Side-chain changes in a nanobody against an HxlR-type helix-turn-helix protein

The site on this target, an HTH hxlR-type domain-containing protein from Bacteroidales, posed a mixed chemical problem. A binder had to accommodate flexible, positively charged side chains on a helix and a strand while also covering a nonpolar loop of proline, valine and leucine. All structures and binding effects described here were computed, and none was measured.

Target sequence: MYVKKNPMDYSDCPVRIAIDVLSSSWNAWLISEISKGVVRPCDLQRSISIAPKRVLTKQLGELEKMGILEKKVYPVLPLKVEYSLTEAGKGLIPIIDQMWQWGDHYKEDYINNTKLI

Starting nanobody (VHH), numbered sequentially along the chain: QVQLVESGGGLVQAGGSLRLSCAASGRTDSLQVMGWFRRAPGKEREFVATILLDEGITFYTDSVKGRFTISRDHAKNTVSLQMNSLRPEDTAVYYCAALEWLTVSEDPSGYDYWGQGTRVTVSA

Predicted structure:
């Protein structure tokens, strides 16, 4: 049974938590790259070079605030910053992999079905 | 775009204090780092101080440690430099600088945005 929800109440549909985390443009790509050892902001930007620098910076901060990433700042010059996945973040990797597989399989049909012009 | 506006420069006697402010406007939500450089007459710009806006971690050049304090007002996108125990060698034009990356460099070429500068003169 579906009931009305307060925006902050996830008890009826925990899937919304994963949707909220992965909804931003680059979040899934960032999580995936960090899982592969691409952990410094400059390296992430090179790997996701089509993403604006400002947007990647914002999304990394949001993922940290959500508890998906941890950030380590080494207070030296030049500054060294590394991101890592939390346990919650690691749990998203198999989900992202399955979303990728589904998307790759369905993409031709999706593109054709959503062409309205 | 981000715009930086400095204020608080002026003339002060040696041993005195000044407080510089830098107000950021425009698309400021992406800024990660703000700081101060200075240019003394006949010299190149030199690093003074930097603060990581979310983390609050600060860095200072050796010549100002213990005398200058950089601080932030996150709600107002303003960074301040409290300069105490001023000396004639602190005389310079002070520039606010900012970055959208979480990086810090003593090299001025690493910074994305700059203010117009504010002049500080310390008389003997």
């Amino acid at each position: 049974m579906y009931v009305k929800k307060n925006p902050m109440d996830y008890s009826d549909c925990p899937v919304r938590i994963a949707i909220d985390v992965l909804s931003s443009s680059w979040n899934a790509w960032l999580i995936s790259e960090i899982s592969k050892g691409v952990v410094r902001p400059c390296d992430l930007q090179r790997s996701i070079s089509i993403a604006p620098k400002r947007v990647l910076t914002k999304q990394l901060g949001e993922l940290e605030k959500m508890g998906i990433l941890e950030k380590k700042v080494y207070p030296v010059l030049p500054l060294k910053v590394e991101y890592s996945l939390t346990e919650a973040g690691k749990g998203l990797i198999p989900i992202i992999d399955q979303m990728w597989q589904w998307g790759d399989h369905y993409k031709e049909d999706y593109i054709n079905n959503t062409k309205l012009i | 775009q981000v715009q930086l506006v400095e204020s608080g420069g002026g003339l002060v006697q040696a041993g005195g204090s000044l407080r510089l402010s830098c107000a950021a406007s425009g698309r400021t939500d992406s800024l990660q780092v703000m700081g101060w450089f200075r240019r003394a007459p006949g010299k190149e710009r030199e690093f003074v101080a930097t603060i990581l806006l979310d983390e609050g971690i600060t860095f200072y050049t050796d010549s100002v440690k213990g005398r200058f304090t950089i601080s932030r007002d996150h709600a107002k996108n303003t960074v301040s430099l409290q300069m105490n125990s001023l000396r004639p060698e602190d005389t310079a034009v002070y520039y606010c600088a900012a970055l959208e990356w979480l990086t810090v460099s003593e090299d001025p070429s690493g910074y994305d945005y700059w203010g117009q500068g504010t002049r500080v003169t310390v008389s003997a």

In the starting model, binder F59, L52, V104 and E106 covered the target loop spanning P75 to L79, while binder E55, I57 and L102 met the adjoining strands. CDR1 and part of CDR3 faced the helix bearing target K53, R54 and T57. Each mutant was made from the best design so far, termed the parent sequence, and its changes were kept only where stated.

For T103S, in CDR3, the predicted binding affinity improved. Threonine and serine both only grazed target L79, so the contacts did not explain the benefit of removing a methyl group. This mutant became the parent sequence.

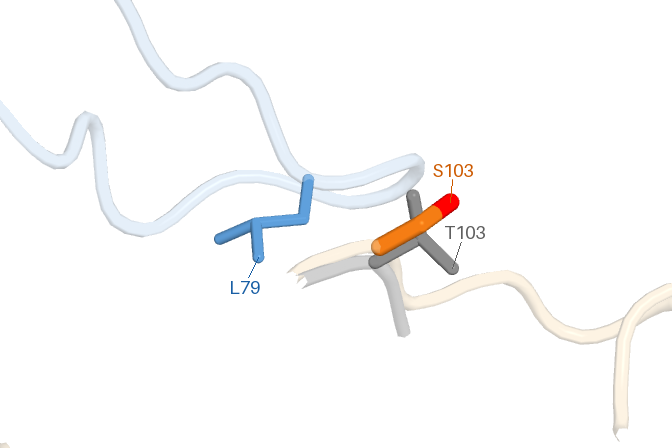
T103S beside target L79, with the old side chain in gray, the new one in orange and the target in blue. In every panel, a dashed line is a polar contact in that particular model; a bond that most other predictions lack is treated as absent in the text.

Judged against the parent sequence, the CDR2 mutant L52I had a looser predicted hold on the target. Leucine had rested against target L79, whereas the isoleucine mutant could not be placed reliably. Since both residues are nonpolar, the cost probably came from shape, with isoleucine branching closer to the backbone.

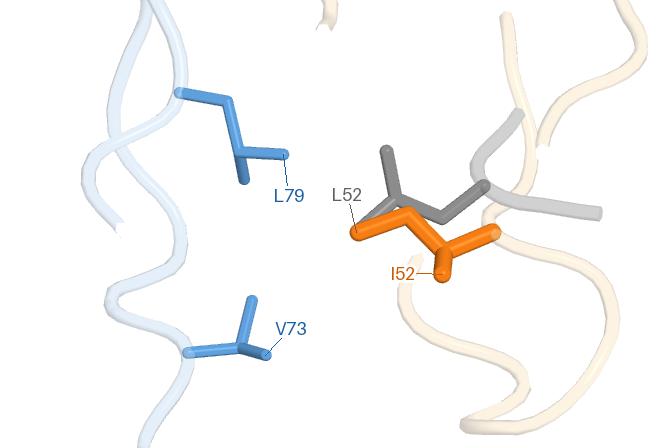
L52I with target V73 and L79.

E55Y, in CDR2, was predicted to be strongly unfavorable for binding. Glutamate had formed a salt bridge with K71 on a target strand, and no dependable arrangement emerged with tyrosine. Replacing the lysine's charge partner with a bulky neutral ring was a likely cause.

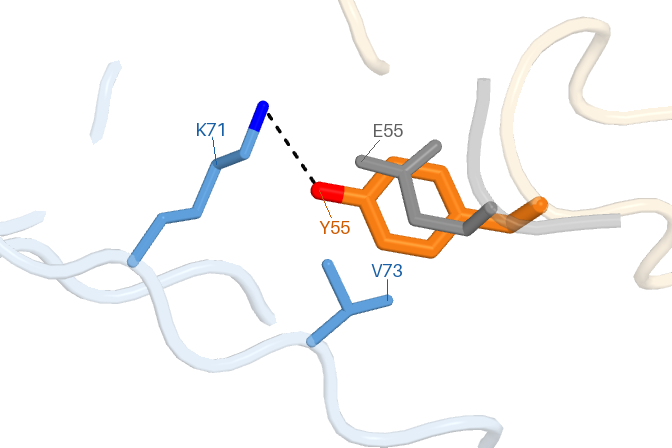
E55Y with target K71 and V73.

As far as modelled binding went, F59V in CDR2 was detrimental. The phenylalanine ring had lain across target P75, V76, L77 and L79. The mutant's binding geometry was uncertain, but valine was presumably too short to cover this nonpolar loop.

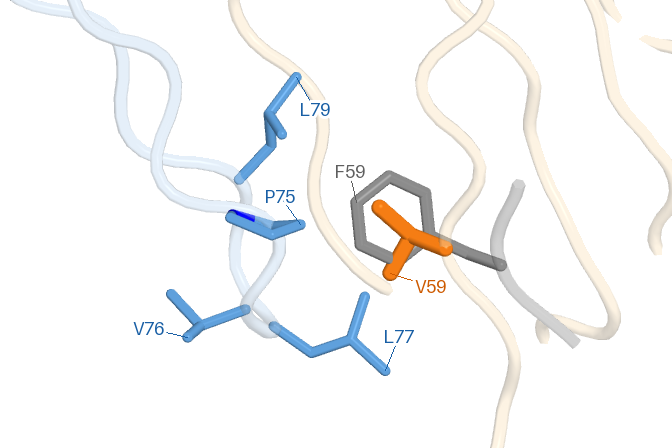
F59V with target P75, V76, L77 and L79.

For the CDR2 mutant I57Y, the computed affinity held roughly steady. Tyrosine kept isoleucine's contact with target V73 and also reached P75. Binder E55 and E106 gained packing against target K71 and L77, respectively, while binder R27 lost its packing against target R54. These shifts apparently brought no net benefit, and isoleucine was retained.

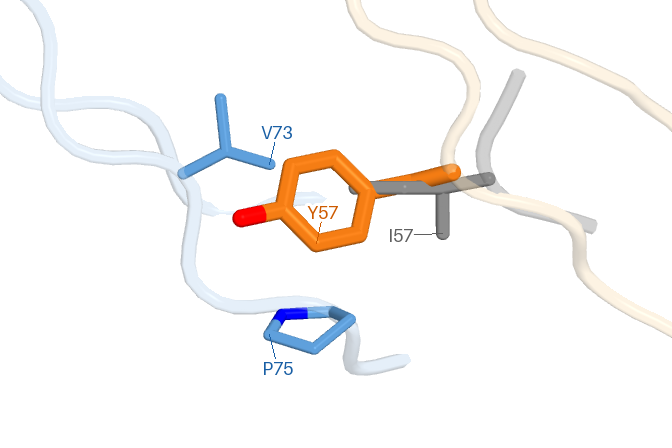
I57Y with target V73 and P75.

Relative to the parent sequence, E55W was predicted to hold the target far more loosely. This change also removed the CDR2 carboxylate paired with target K71, and it left the complex poorly defined. Its agreement with E55Y suggested that aromatic surface could not stand in for the charge pair here.

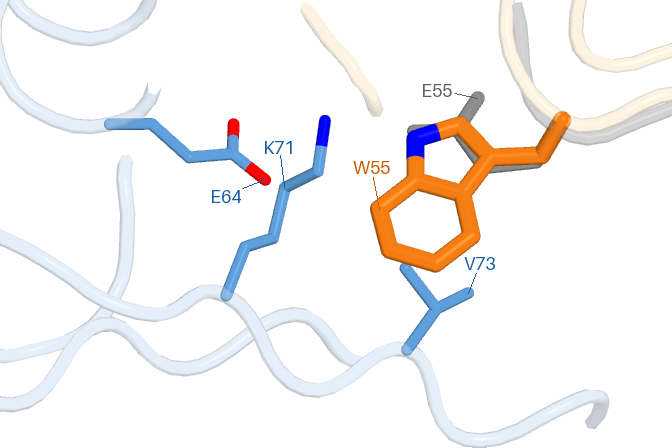
E55W laid onto the parent's pose, with target E64, K71 and V73.

W101F/V104W, in CDR3, was highly unfavorable for predicted binding. Binder W101 had contacted target P41, Q45, K53, L56 and T57, while binder V104 had nestled against target L77 and L79, sharing a backbone hydrogen bond with the latter. Neither replacement could be positioned with confidence. Tryptophan at 104 may have crowded the loop, although the effects of the two changes could not be separated.

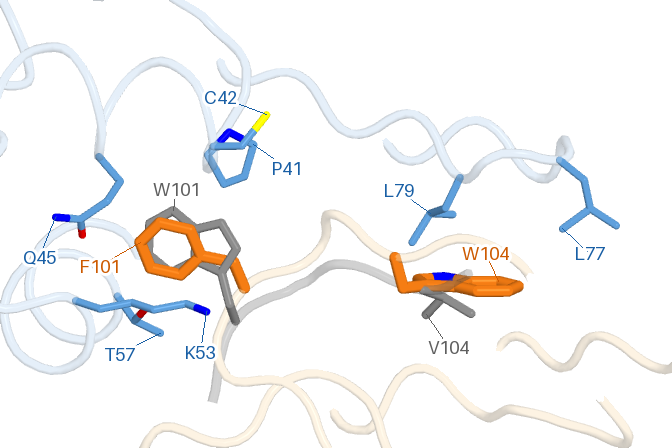
W101F/V104W with target residues including P41, K53, T57, L77 and L79.

In terms of computed binding, E55D/E100T was detrimental. In the parent, binder E55 paired with target K71, and E100 in CDR3 lay against target R54 with a backbone hydrogen bond to target T57. The mutant gave no trustworthy geometry. Aspartate kept the charge but may have lacked the reach, and the threonine could equally have been responsible.

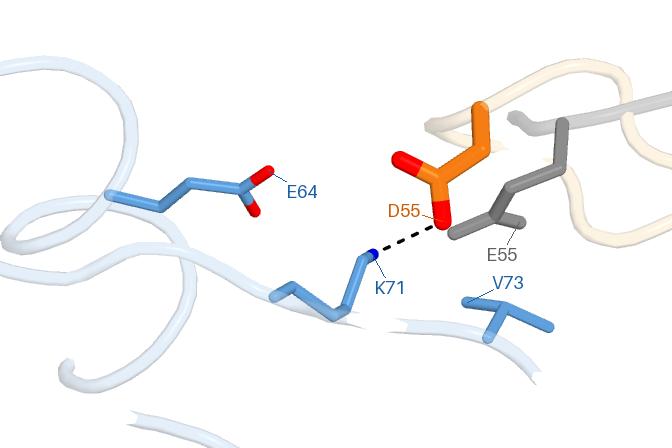
E55D with target E64, K71 and V73.

For L99D/W101T, in CDR3, the predicted affinity rose. Neither leucine nor aspartate at 99 made a persistent target contact, and threonine kept only target K53 from the broad patch that tryptophan had covered. Binder E55 and E106 gained packing against target K71 and L77, but binder R27 and S30 no longer leaned on target R54, and binder E100 lost its backbone hydrogen bond to target T57. The contacts offered no clear account of the gain, and neither change could be credited alone. Both entered the parent sequence.

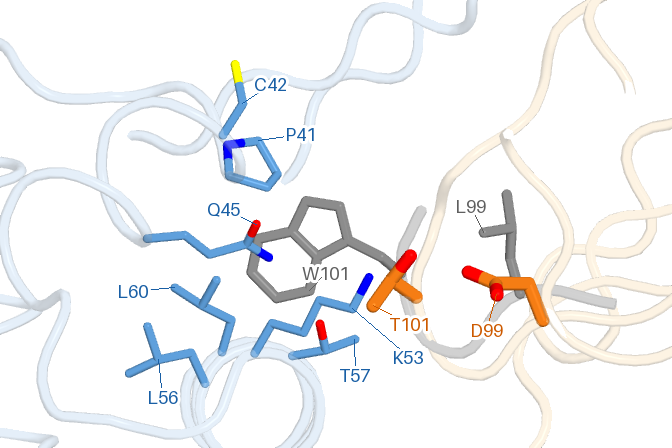
L99D/W101T with target residues including P41, Q45, K53, L56 and T57.

Compared with this new parent, the CDR3 mutant E100I/L102R had a much looser modelled hold. Binder E100 had formed a salt bridge with target R54, and binder L102 had lightly brushed target T57, K71, L79, V81 and Y83. The mutant's placement was unresolved. Removing an acid and adding a base plausibly suited the positive surface poorly, and arginine may also have been too long for its space.

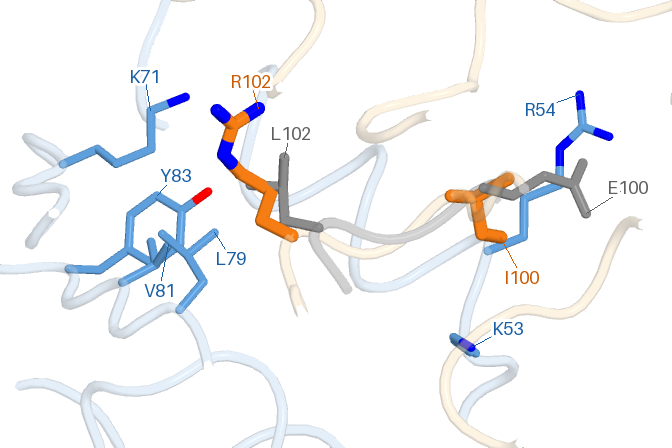
E100I/L102R with target K53, R54, K71, L79, V81 and Y83.

S105F, in CDR3, was computed to be very unfavorable for binding. Serine had sat against P78 in the target loop, and no reliable pose was found with phenylalanine. The close approach may have left room for only a small side chain.

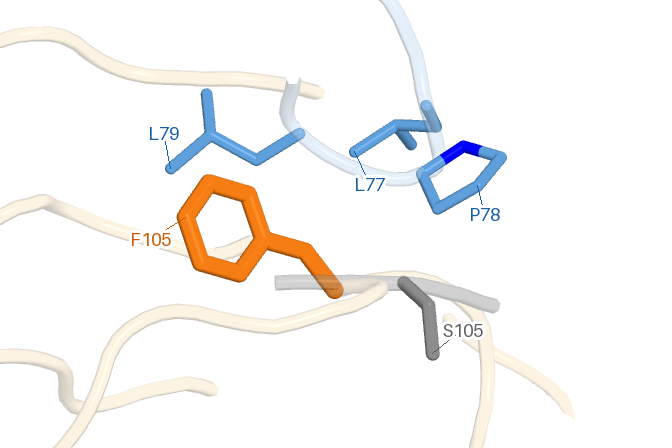
S105F laid onto the parent's pose, with target L77, P78 and L79.

Where binding was concerned, F59Y in CDR2 was predicted to be detrimental. Tyrosine met target P75, L77 and L79 just as phenylalanine had, although binder E55 lost its packing against target K71. The added hydroxyl may have been poorly accommodated beside the nonpolar loop, or may have shifted CDR2.

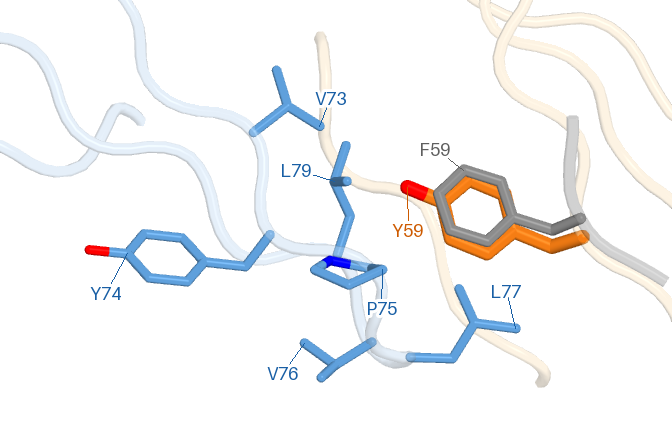
F59Y with target V73, Y74, P75, V76, L77 and L79.

For L102I, in CDR3, the expected affinity declined sharply. Leucine had made only glancing contacts around target K71, L79 and V81, yet its isomer yielded no well-defined complex. Such light contacts did not explain the size of the loss, which might have reflected an effect of branching on the conformation of CDR3.

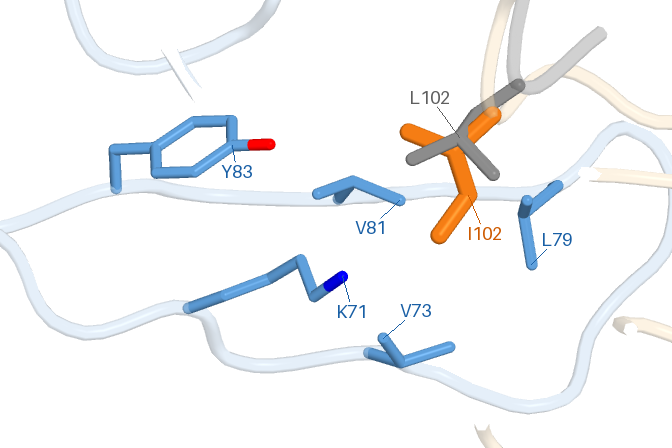
L102I with target K71, V73, L79, V81 and Y83.

Judged against the parent sequence, the predicted hold of the CDR3 mutant E106K was neither firmer nor looser. Lysine lay against target L77 as glutamate had, and binder L102 settled more closely against target K71. Tolerance of the charge reversal suggested that the contact relied on the methylene groups common to both side chains. Glutamate was retained.

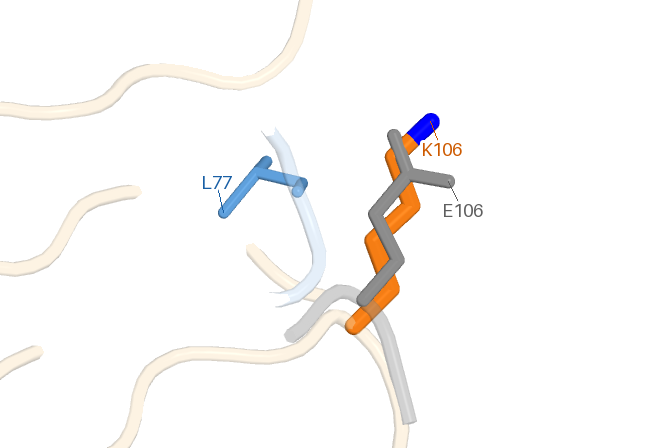
E106K with target L77.

L52R/I57F, in CDR2, was strongly unfavorable for modelled binding. Binder L52 and I57 had covered target L79 and V73, respectively, and the new contacts could not be established. Because an aromatic ring at 57 had been tolerated earlier, a charged arginine facing target L79 was the likelier cause, although it was not tested alone.

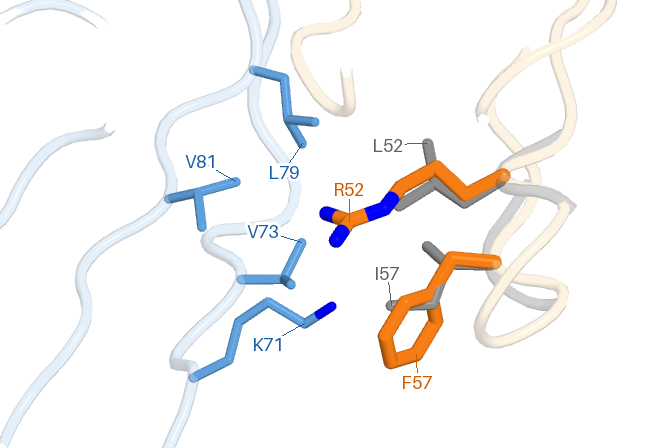
L52R/I57F laid onto the parent's pose, with target K71, V73, L79 and V81.

As far as predicted binding went, L102Q in CDR3 was detrimental. Glutamine formed a hydrogen bond with target K71 in place of leucine's light, scattered contacts. That bond apparently did not repay the loss of leucine's shape and nonpolar surface near target L79 and V81.

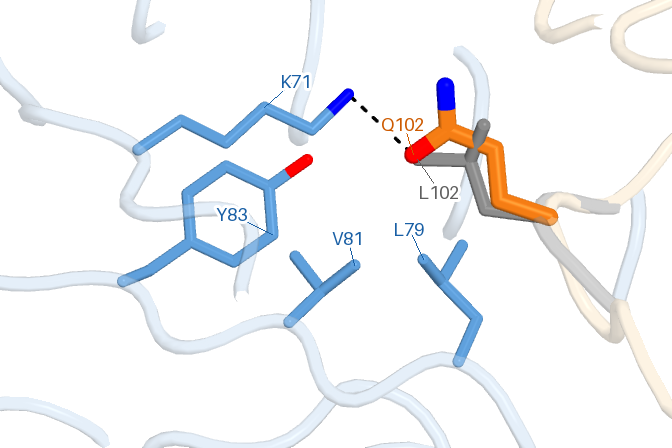
L102Q with target K71, L79, V81 and Y83.

For E100N, in CDR3, the computed affinity fell. Asparagine stayed against target R54 but lost glutamate's salt bridge to it, while binder S30 regained contact with the same arginine. The small neutral amide probably offered too little in exchange for the charge pair.

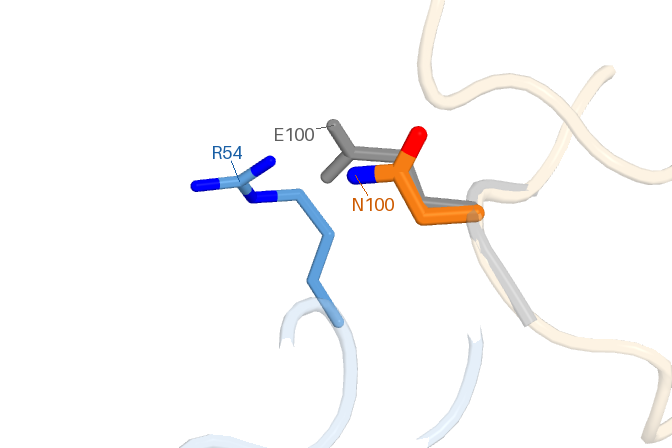
E100N with target R54.

Set against the parent sequence, E100Y had a far firmer predicted hold. Tyrosine also gave up the salt bridge, but it packed against both K53 and R54 of the target helix, and the backbone hydrogen bond to target T57 returned. Binder D99 now formed a salt bridge with target K53, binder T101 moved from target K53 to P41, and binder R27 again met target R54. Binder E55 and I57 lost their packing against target K71 and V73. Aromatic rings pair well with lysine and arginine side chains, and this packing, together with the new charge pair, plausibly outweighed the losses. The change was kept.

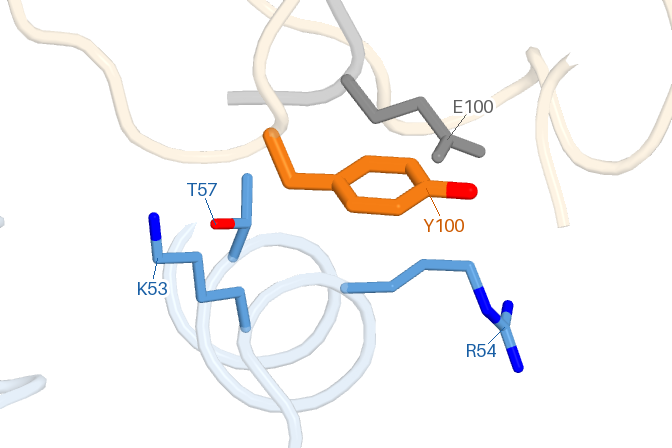
E100Y with target K53, R54 and T57.

The best design overall carried L99D/E100Y/W101T/T103S, all in CDR3. It was predicted to bind far better than the starting nanobody, and its interface was modelled with moderate confidence.

Final sequence: QVQLVESGGGLVQAGGSLRLSCAASGRTDSLQVMGWFRRAPGKEREFVATILLDEGITFYTDSVKGRFTISRDHAKNTVSLQMNSLRPEDTAVYYCAADYTLSVSEDPSGYDYWGQGTRVTVSA

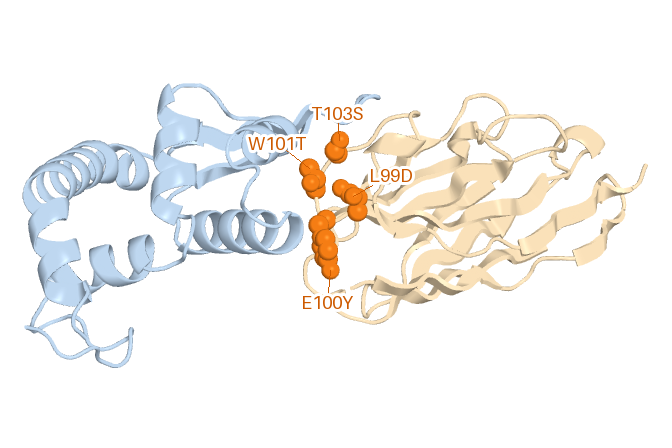
The whole final complex, with the target in pale blue, the binder in pale orange and the side chains that differ from the start as orange spheres.

Taken together, the predictions favored a binder that met the target's basic residues with acids and a well-placed ring. At the helix, they favored tyrosine at binder position 100 against target K53 and R54, with binder D99 and D112 pairing with K53. Threonine sufficed at 101, at least alongside D99. At the strand, they favored binder E55 opposite target K71, where aromatic replacements were very costly. An acid facing a base was therefore replaceable by tyrosine at one position but not at the other.

Around the target's nonpolar loop, the predictions favored hydrophobic side chains of particular shape: binder F59 across the loop, L52 against target L79, and L102 near target L79 and V81. Binder V104 added packing and a backbone hydrogen bond, though it was never varied alone. Serine was preferred to threonine at 103 and to phenylalanine at 105, whereas 57 tolerated tyrosine and 106 tolerated lysine. The predictions argued against shrinking or hydroxylating the ring at 59, against adding bulk where CDR3 met the loop, and against replacing leucine at 52 or 102 with a polar or charged residue, or even with isoleucine.